# Designing a minibinder against a YCII-related domain-containing protein

The target is a YCII-related domain-containing protein from Tumebacillus.

Target sequence: MSQQSAYLYLLSPSRPDLAETSTPEEQSIIGEHFAYLQQLLAEDKLVLAGRTMDFDPIGLCIFYADSPEQAQEIANNDPAVVKGVMTVTVRPYGIALLKGRD

Starting minibinder: DKALERFLTLFKVDQLLRRARKIVLSLRKRRGSGSSEEALEEAKEAWEEVVEIIEQSDDLTEEDIEAFKEMLREIRKLARELQ

A model of the two together, with the target as the first chain:
């Protein structure tokens, strides 16, 4: 049985003015993105998701996957990525300390 | 789903705050332009909508509200320096 590892999931808008000029369709897709993350949370895969609360937000998630290939698949299945509203990078992540675990 | 409603509200507030700040920063670069008043009013309209959302929304946390209030203070400070 393989041990799950953590991955860092960094999100960027596909176009530079998304926050200022998003269409209702793009906003709906961003809502679908949130629902996708809620599903990952319900499956015990999502460690956290959030973003900085300032004028230059950095959105990130940390999640568990069985392999780098599965981690990339999970990221590529995000509706925001599938429909081209956001791009994502996925990197292996070493969780050193976690509240509630440590 | 209250968590989804909160997320969508946060996204809307982000758009309004970023738009208002972008306008104000642009006006600071042009300082004293004759068309400044209309653009400044557009910025004020945007951040006043954020105030309404904070007052009327029941899906925001206290931490959300405090963060938005701080961002509002920053925009208003930048806008005051235009006068």
């Amino acid at each position: 049985m393989s041990q799950q590892s953590a991955y860092l999931y960094l999100l960027s808008p596909s176009r530079p003015d998304l926050a200022e000029t998003s269409t209702p369709e793009e906003q709906s897709i961003i809502g679908e993105h949130f629902a996708y993350l809620q599903q990952l949370l319900a499956e015990d895969k999502l460690v956290l998701a959030g973003r900085t609360m300032d004028f230059d937000p950095i959105g990130l998630c940390i999640f568990y996957a069985d392999s780098p290939e599965q981690a990339q698949e999970i990221a590529n299945n995000d509706p925001a990525v599938v429909k081209g509203v956001m791009t994502v990078t996925v990197r292996p992540y070493g969780i050193a300390l976690l509240k509630g675990r440590d | 789903d209250k968590a989804l409603e909160r997320f969508l509200t946060l996204f809307k507030v982000d758009q309004l705050l970023r738009r208002a700040r972008k306008i104000v920063l642009s006006l600071r670069k042009r300082r004293g332009s004759g068309s400044s008043e209309e653009a400044l009013e557009e910025a004020k309209e945007a951040w006043e909508e954020v105030v309404e959302i904070i007052e009327q929304s029941d899906d925001l946390t206290e931490e959300d509200i405090e963060a938005f209030k701080e961002m509002l203070r920053e925009i208003r400070k930048l806008a005051r320096e235009l006068q």

All structures here are computed models, so every effect on binding is a prediction and not a measurement.

## 1. F7Y and R18A

Both substitutions are in the binder's first helix, where F7 rests against target I30 and F34, and R18 against target E20. Predicted affinity is essentially unchanged, so the starting design remains the running best.

Y7 keeps the same partners, while A18 only grazes E20. The retained aromatic ring probably does the work at position 7, and the long arginine seems dispensable in this background.

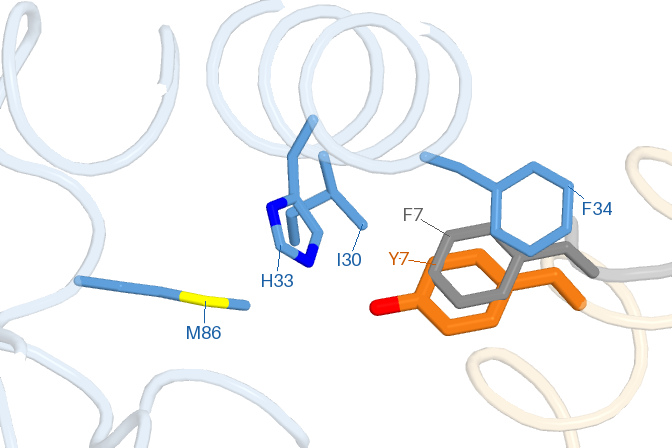
F7Y beside target I30, H33, F34 and M86, with the old side chain in gray, the new one in orange and target residues in blue. Each close-up shows one of several predicted models, with close polar atoms joined by dashes; some don't hold up in repeat predictions, and the text doesn't count them.

## 2. L10D and R18W

Binder L10, also in helix 1, lightly brushes target R51 and M53, while R18 lies against target E20. The variant is predicted to be severely damaging and is dropped.

It has no reliable modeled pose, so there are no new contacts to interpret. Aspartate may be costly to bury at position 10, or tryptophan may fit poorly at 18, but the pair cannot be separated.

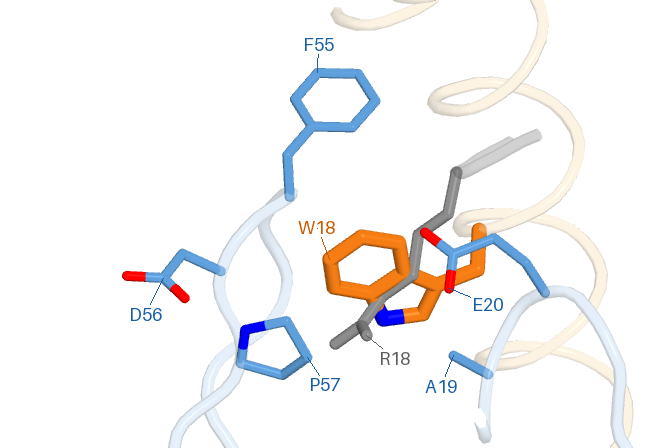
R18W, with the variant overlaid on the earlier design's pose, near target A19, E20, F55, D56 and P57.

## 3. L4N and R18Y

Near the start of helix 1, binder L4 sits against target F34. Its substitution is paired with another at R18, the neighbor of target E20. Predicted binding is weaker, and neither is kept.

Again the binder cannot be placed with confidence. A small polar asparagine is plausibly a poor replacement for leucine beside a phenylalanine ring, although the tyrosine could also contribute.

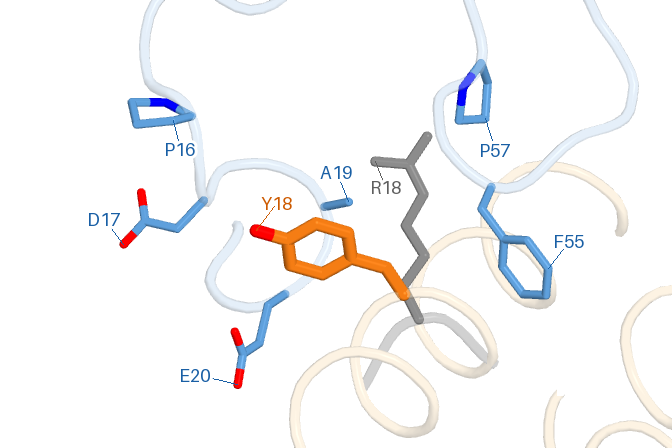
R18Y among target P16, D17, A19, E20, F55 and P57.

## 4. F7Y, L17M and R18K

In helix 1, F7 contacts target I30 and F34, L17 just reaches target F55, and R18 contacts target E20. The combination is predicted to be tolerated, with no clear gain, and the running best stays as it is.

Y7 preserves its packing, M17 settles against F55, and K18 adds a salt bridge to target D56 while still touching E20. These contacts look helpful but do not translate into a better prediction.

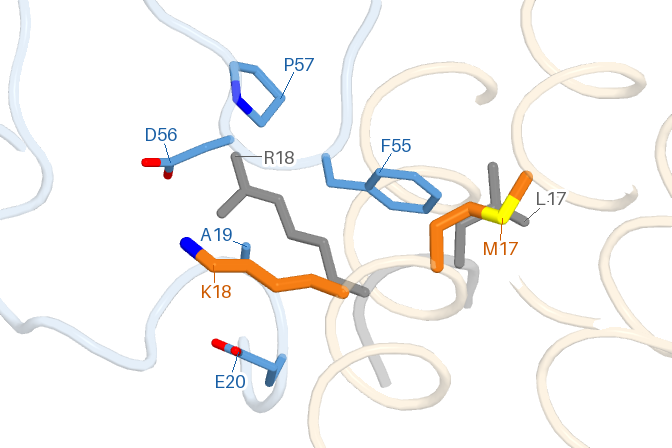
R18K and L17M with target A19, E20, F55, D56 and P57.

## 5. E42H and A67I

Binder E42, in helix 2, has no consistent contact with the target, whereas A67, in helix 3, touches M53 in a target loop. Predicted affinity increases, and both substitutions enter the running best.

H42 remains uninvolved in the interface, and I67 lies against M53. A larger hydrophobic side chain probably covers the methionine better than alanine does, though an indirect effect of H42 cannot be excluded.

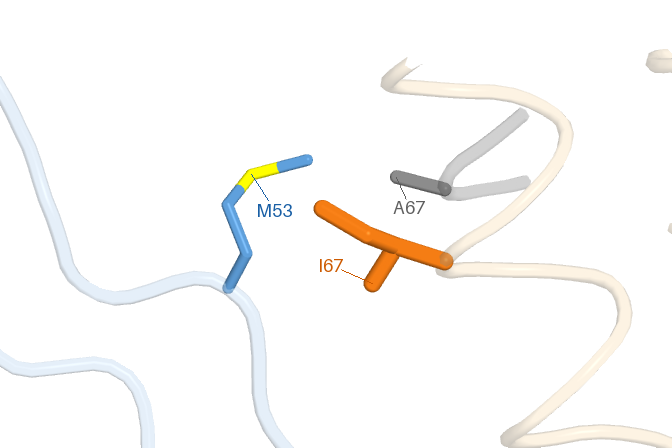
A67I next to target M53.

## 6. L10N and R21H

In the running best, the backbone of binder L10 hydrogen-bonds to target R51, and R21, farther along helix 1, leans on target F55. Predicted affinity is much lower, so the variant is set aside.

No trustworthy pose emerges, and the contacts cannot explain the loss. The result applies to this pair in this background and says little about either residue alone.

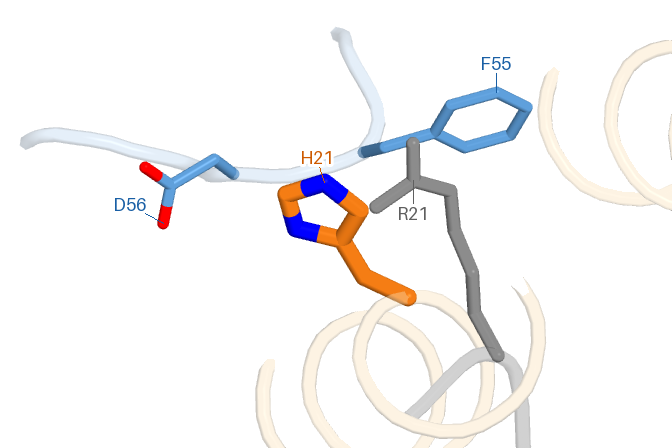
R21H near target F55 and D56.

## 7. R18K and E74K

Binder R18 now rests on target P57, and E74, in helix 3, rests on target F55. Introducing the two lysines is computed to be unfavorable, and neither is retained.

K74 still contacts F55, but K18 loses P57 and only skims F55. Since R18K was part of the neutral variant 4, the charge reversal at 74 is a reasonable suspect. However, K18 also lacks the salt bridge it made there, so either could be responsible.

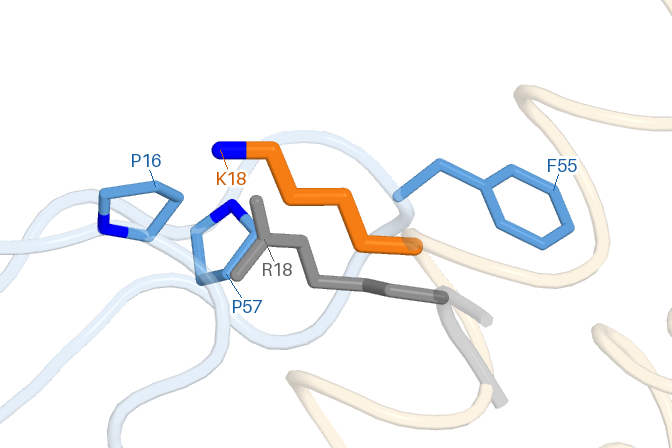
R18K with target P16, F55 and P57.

## 8. L4P, I67K and M71I

This variant changes three hydrophobic binder residues: L4 against target F34, I67 against target M53, and M71, in helix 3, against target D54 and F55. Predicted binding is far weaker, and the running best is unchanged.

The complex has no dependable pose. Each substitution carries a plausible cost: proline can disrupt a helix, lysine puts a charge against methionine, and branched isoleucine lacks methionine's reach and flexibility.

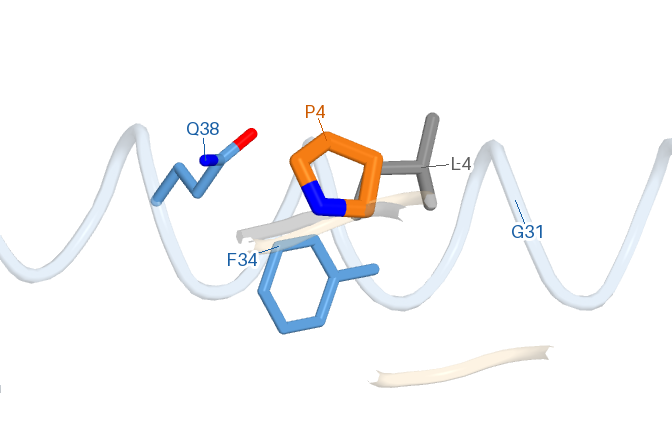
L4P, with the variant superimposed on the earlier design's pose, near target G31, F34 and Q38.

## 9. F11W and R18E

In helix 1, F11 contacts target I30 and R18 contacts target P57. Predicted affinity decreases, so both substitutions are discarded.

W11 spreads across target P13, L18, A19, I30, R51 and M86, while E18 stays on P57. Binder F7 loses I30 and picks up R51, and binder L16 meets target E20. The larger ring may push F7 out of place, and glutamate may be repelled by the acidic target residues nearby. A wider footprint does not guarantee a better fit.

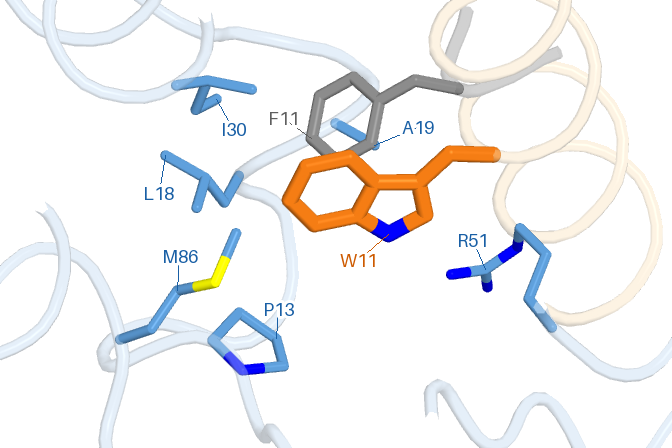
F11W surrounded by target P13, L18, A19, I30, R51 and M86.

## 10. R21W and M71H

Binder R21 and M71 approach target F55 from helices 1 and 3, and M71 also touches target D54. The pair is computed to be strongly unfavorable and is not carried forward.

The binder's placement is too uncertain to read contacts from. Two rigid rings may be hard to fit around F55 where flexible side chains used to be. As in variant 8, a large loss accompanies replacement of M71, without isolating it.

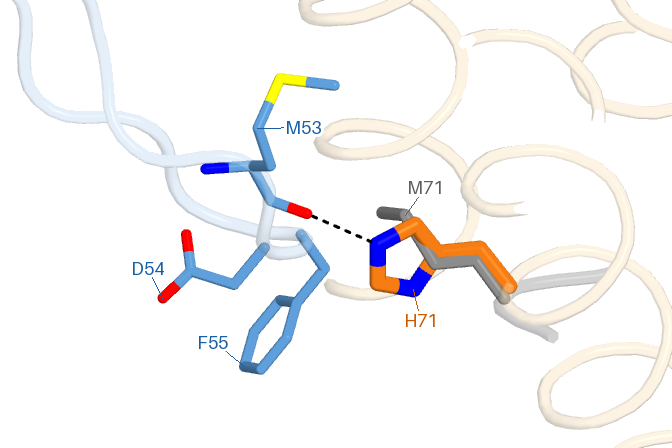
M71H beside target M53, D54 and F55.

## 11. L4M and R21H

These substitutions lie toward opposite ends of helix 1, with L4 on target F34 and R21 on target F55. The variant is predicted to be advantageous and becomes the running best.

M4 reaches target G31 and A35 as well as F34, and H21 maintains the F55 contact. Methionine probably follows this helical surface well, using the room left by glycine and alanine while staying nonpolar and helix-compatible. Either substitution could supply the gain, but R21H is evidently not harmful in every combination, despite variant 6.

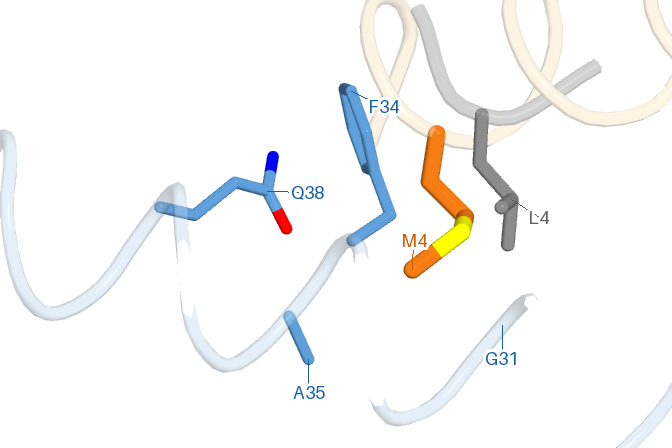
L4M with target G31, F34, A35 and Q38.

## 12. D1E, L10F and D64P

At the binder's N-terminus, D1 hydrogen-bonds to target Q38. L10 makes glancing contact with target R51 and M53, and D64, in helix 3, lies against M53. Predicted affinity falls sharply, and all three are dropped.

The model gives no convincing pose. Proline could distort helix 3, or phenylalanine could crowd R51 and M53. D1E is chemically the mildest change, but its effect is unknown.

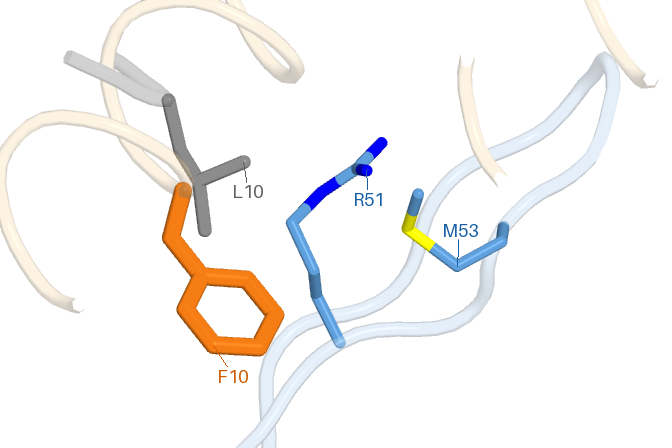
L10F near target R51 and M53.

## 13. L10N, D14S and F68Y

Binder L10 brushes target R51 and M53, D14 in the same helix forms a salt bridge with R51, and F68 in helix 3 contacts M53. Predicted binding is stronger, and all three join the running best.

Y68 keeps M53 and adds a hydrogen bond to R51, while N10 bonds to R51 through its backbone. S14 gives up the salt bridge and only lightly touches target A19, R51 and P57. Binder R18 loses P57, but binder Q15 gains packing against target T21 and hydrogen bonds to the backbones of target L18 and T21.

The tyrosine hydroxyl may compensate for the lost salt bridge, and the smaller serine may let helix 1 settle differently, though no substitution is isolated. Both changes from variant 6 are now in the running best, which suggests that their effects depend on the surrounding sequence.

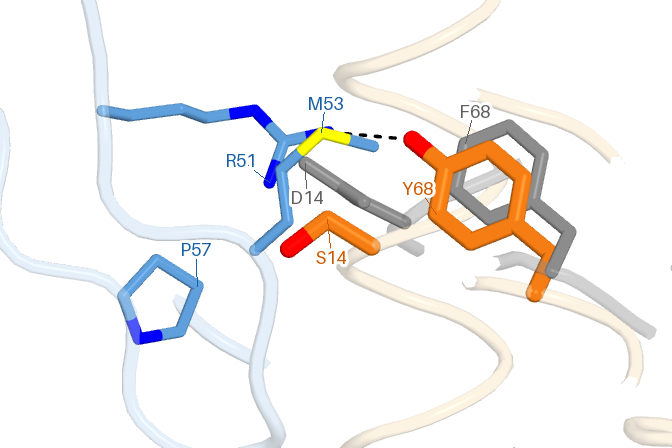
F68Y and D14S with target R51, M53 and P57.

## 14. H21R and M71Q

Binder H21 contacts target F55, and M71 contacts target D54 and F55. Restoring the arginine while introducing glutamine is predicted to be highly damaging, so the running best stands.

R21 and Q71 both touch F55, Q71 hydrogen-bonds to the backbone of target M53, and binder R18 gains a salt bridge to target E20. However, binder L17 loses F55 and binder D64 loses M53. Because arginine occupied position 21 in earlier running bests, M71Q is the likelier cause. New polar bonds may not make up for methionine's hydrophobic packing.

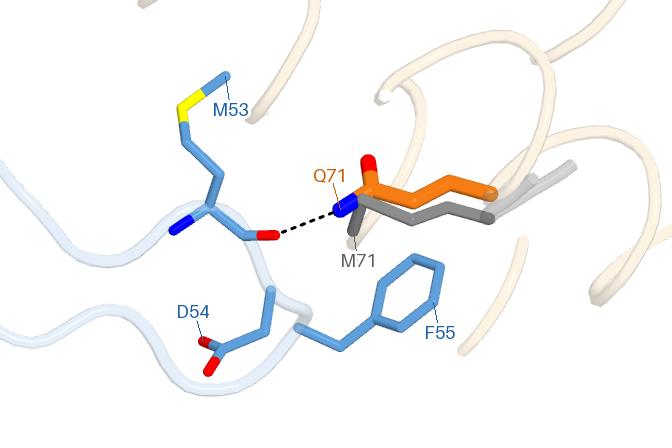
M71Q against target M53, D54 and F55.

## 15. A3V and R19N

In helix 1, A3 touches target F34 and R19 touches target E20. Predicted affinity is lower, and neither substitution is adopted.

V3 still meets F34, and N19 adds a hydrogen bond to E20. Binder Q15, however, loses its packing on E20 and its bonds to the backbones of target L18 and T21. Valine and asparagine both favor helices less than the residues they replace, so a subtle shift of helix 1 is possible.

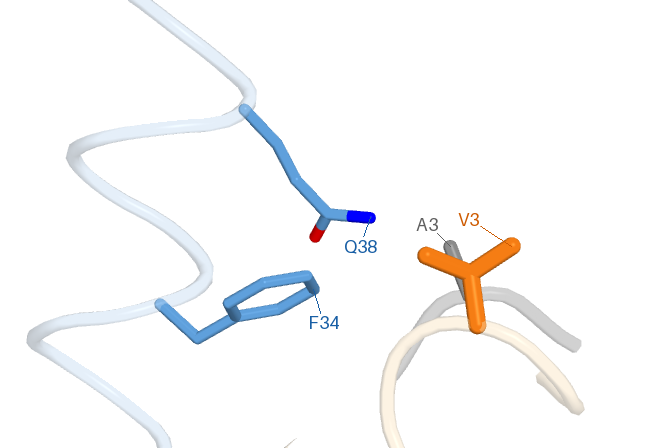
A3V near target F34 and Q38.

## 16. L8K, L25V and A46I

Binder L8 only grazes target G31, while L25 in helix 1 and A46 in helix 2 make no lasting target contact. The variant is computed to be unfavorable and is not kept.

K8 still grazes G31, V25 stays out of the interface, and I46 just reaches target E20. Binder F11 gains target L18 and M86, and binder R18 gains target F55, but Q15 loses the same contacts as in variant 15. Altered packing within the binder may be changing how helix 1 meets the target.

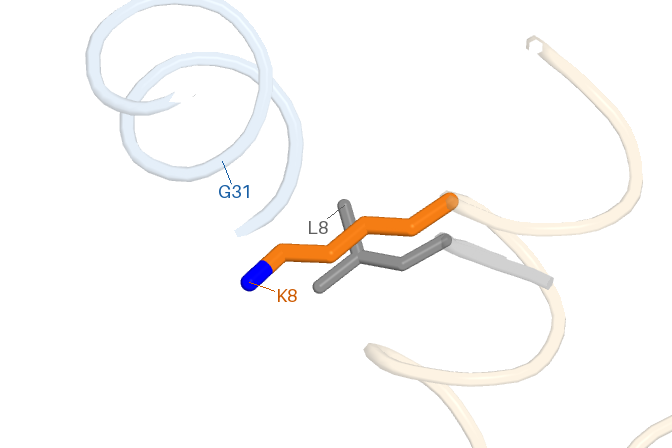
L8K beside target G31.

## What the predictions favor

The overall best is variant 13, which carries L4M, L10N, D14S, R21H, E42H, A67I and F68Y. Its modeled interface is confident, and its predicted binding is much stronger than that of the starting design.

Final minibinder: DKAMERFLTNFKVSQLLRRAHKIVLSLRKRRGSGSSEEALEHAKEAWEEVVEIIEQSDDLTEEDIEIYKEMLREIRKLARELQ

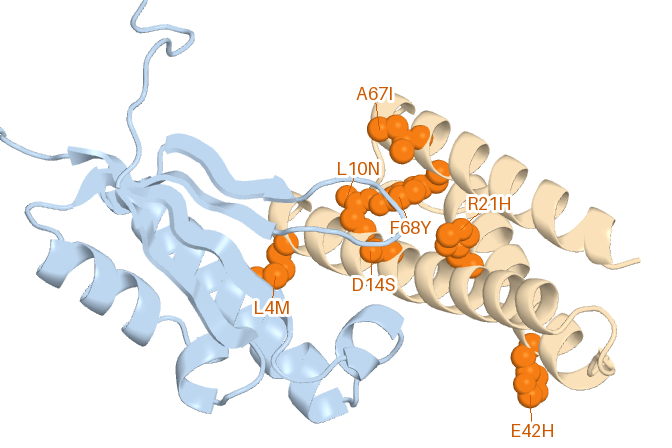
The whole final complex, with the target in pale blue, the binder in pale orange and side chains that differ from the start as orange spheres.

The predictions favor nonpolar coverage of two target patches. On the helix bearing I30 and F34, that means a small residue at binder position 3, methionine at 4 and phenylalanine at 7 and 11, with tyrosine apparently tolerated at 7. On the loop bearing M53 and F55, it means I67 and Y68 against the methionine and a flexible, hydrophobic M71 against the phenylalanine, supported by L17, H21, E74 and I75.

Between these patches, the models favor well-placed polar groups. Binder Y68 and the backbone of N10 bond to target R51, with a small serine nearby at 14. Binder Q15 bonds to target S22 and the backbones of L18 and T21, while binder R18 and K22 pair with target D56 and E20, respectively.

The changes to be wary of are replacing M71, putting proline in the contact helices, adding bulky rings at binder positions 10, 11, 18 or 21, and disturbing the hydrogen bonds of Q15. All of these were seen alongside other substitutions, so they are patterns in the predictions and not isolated effects.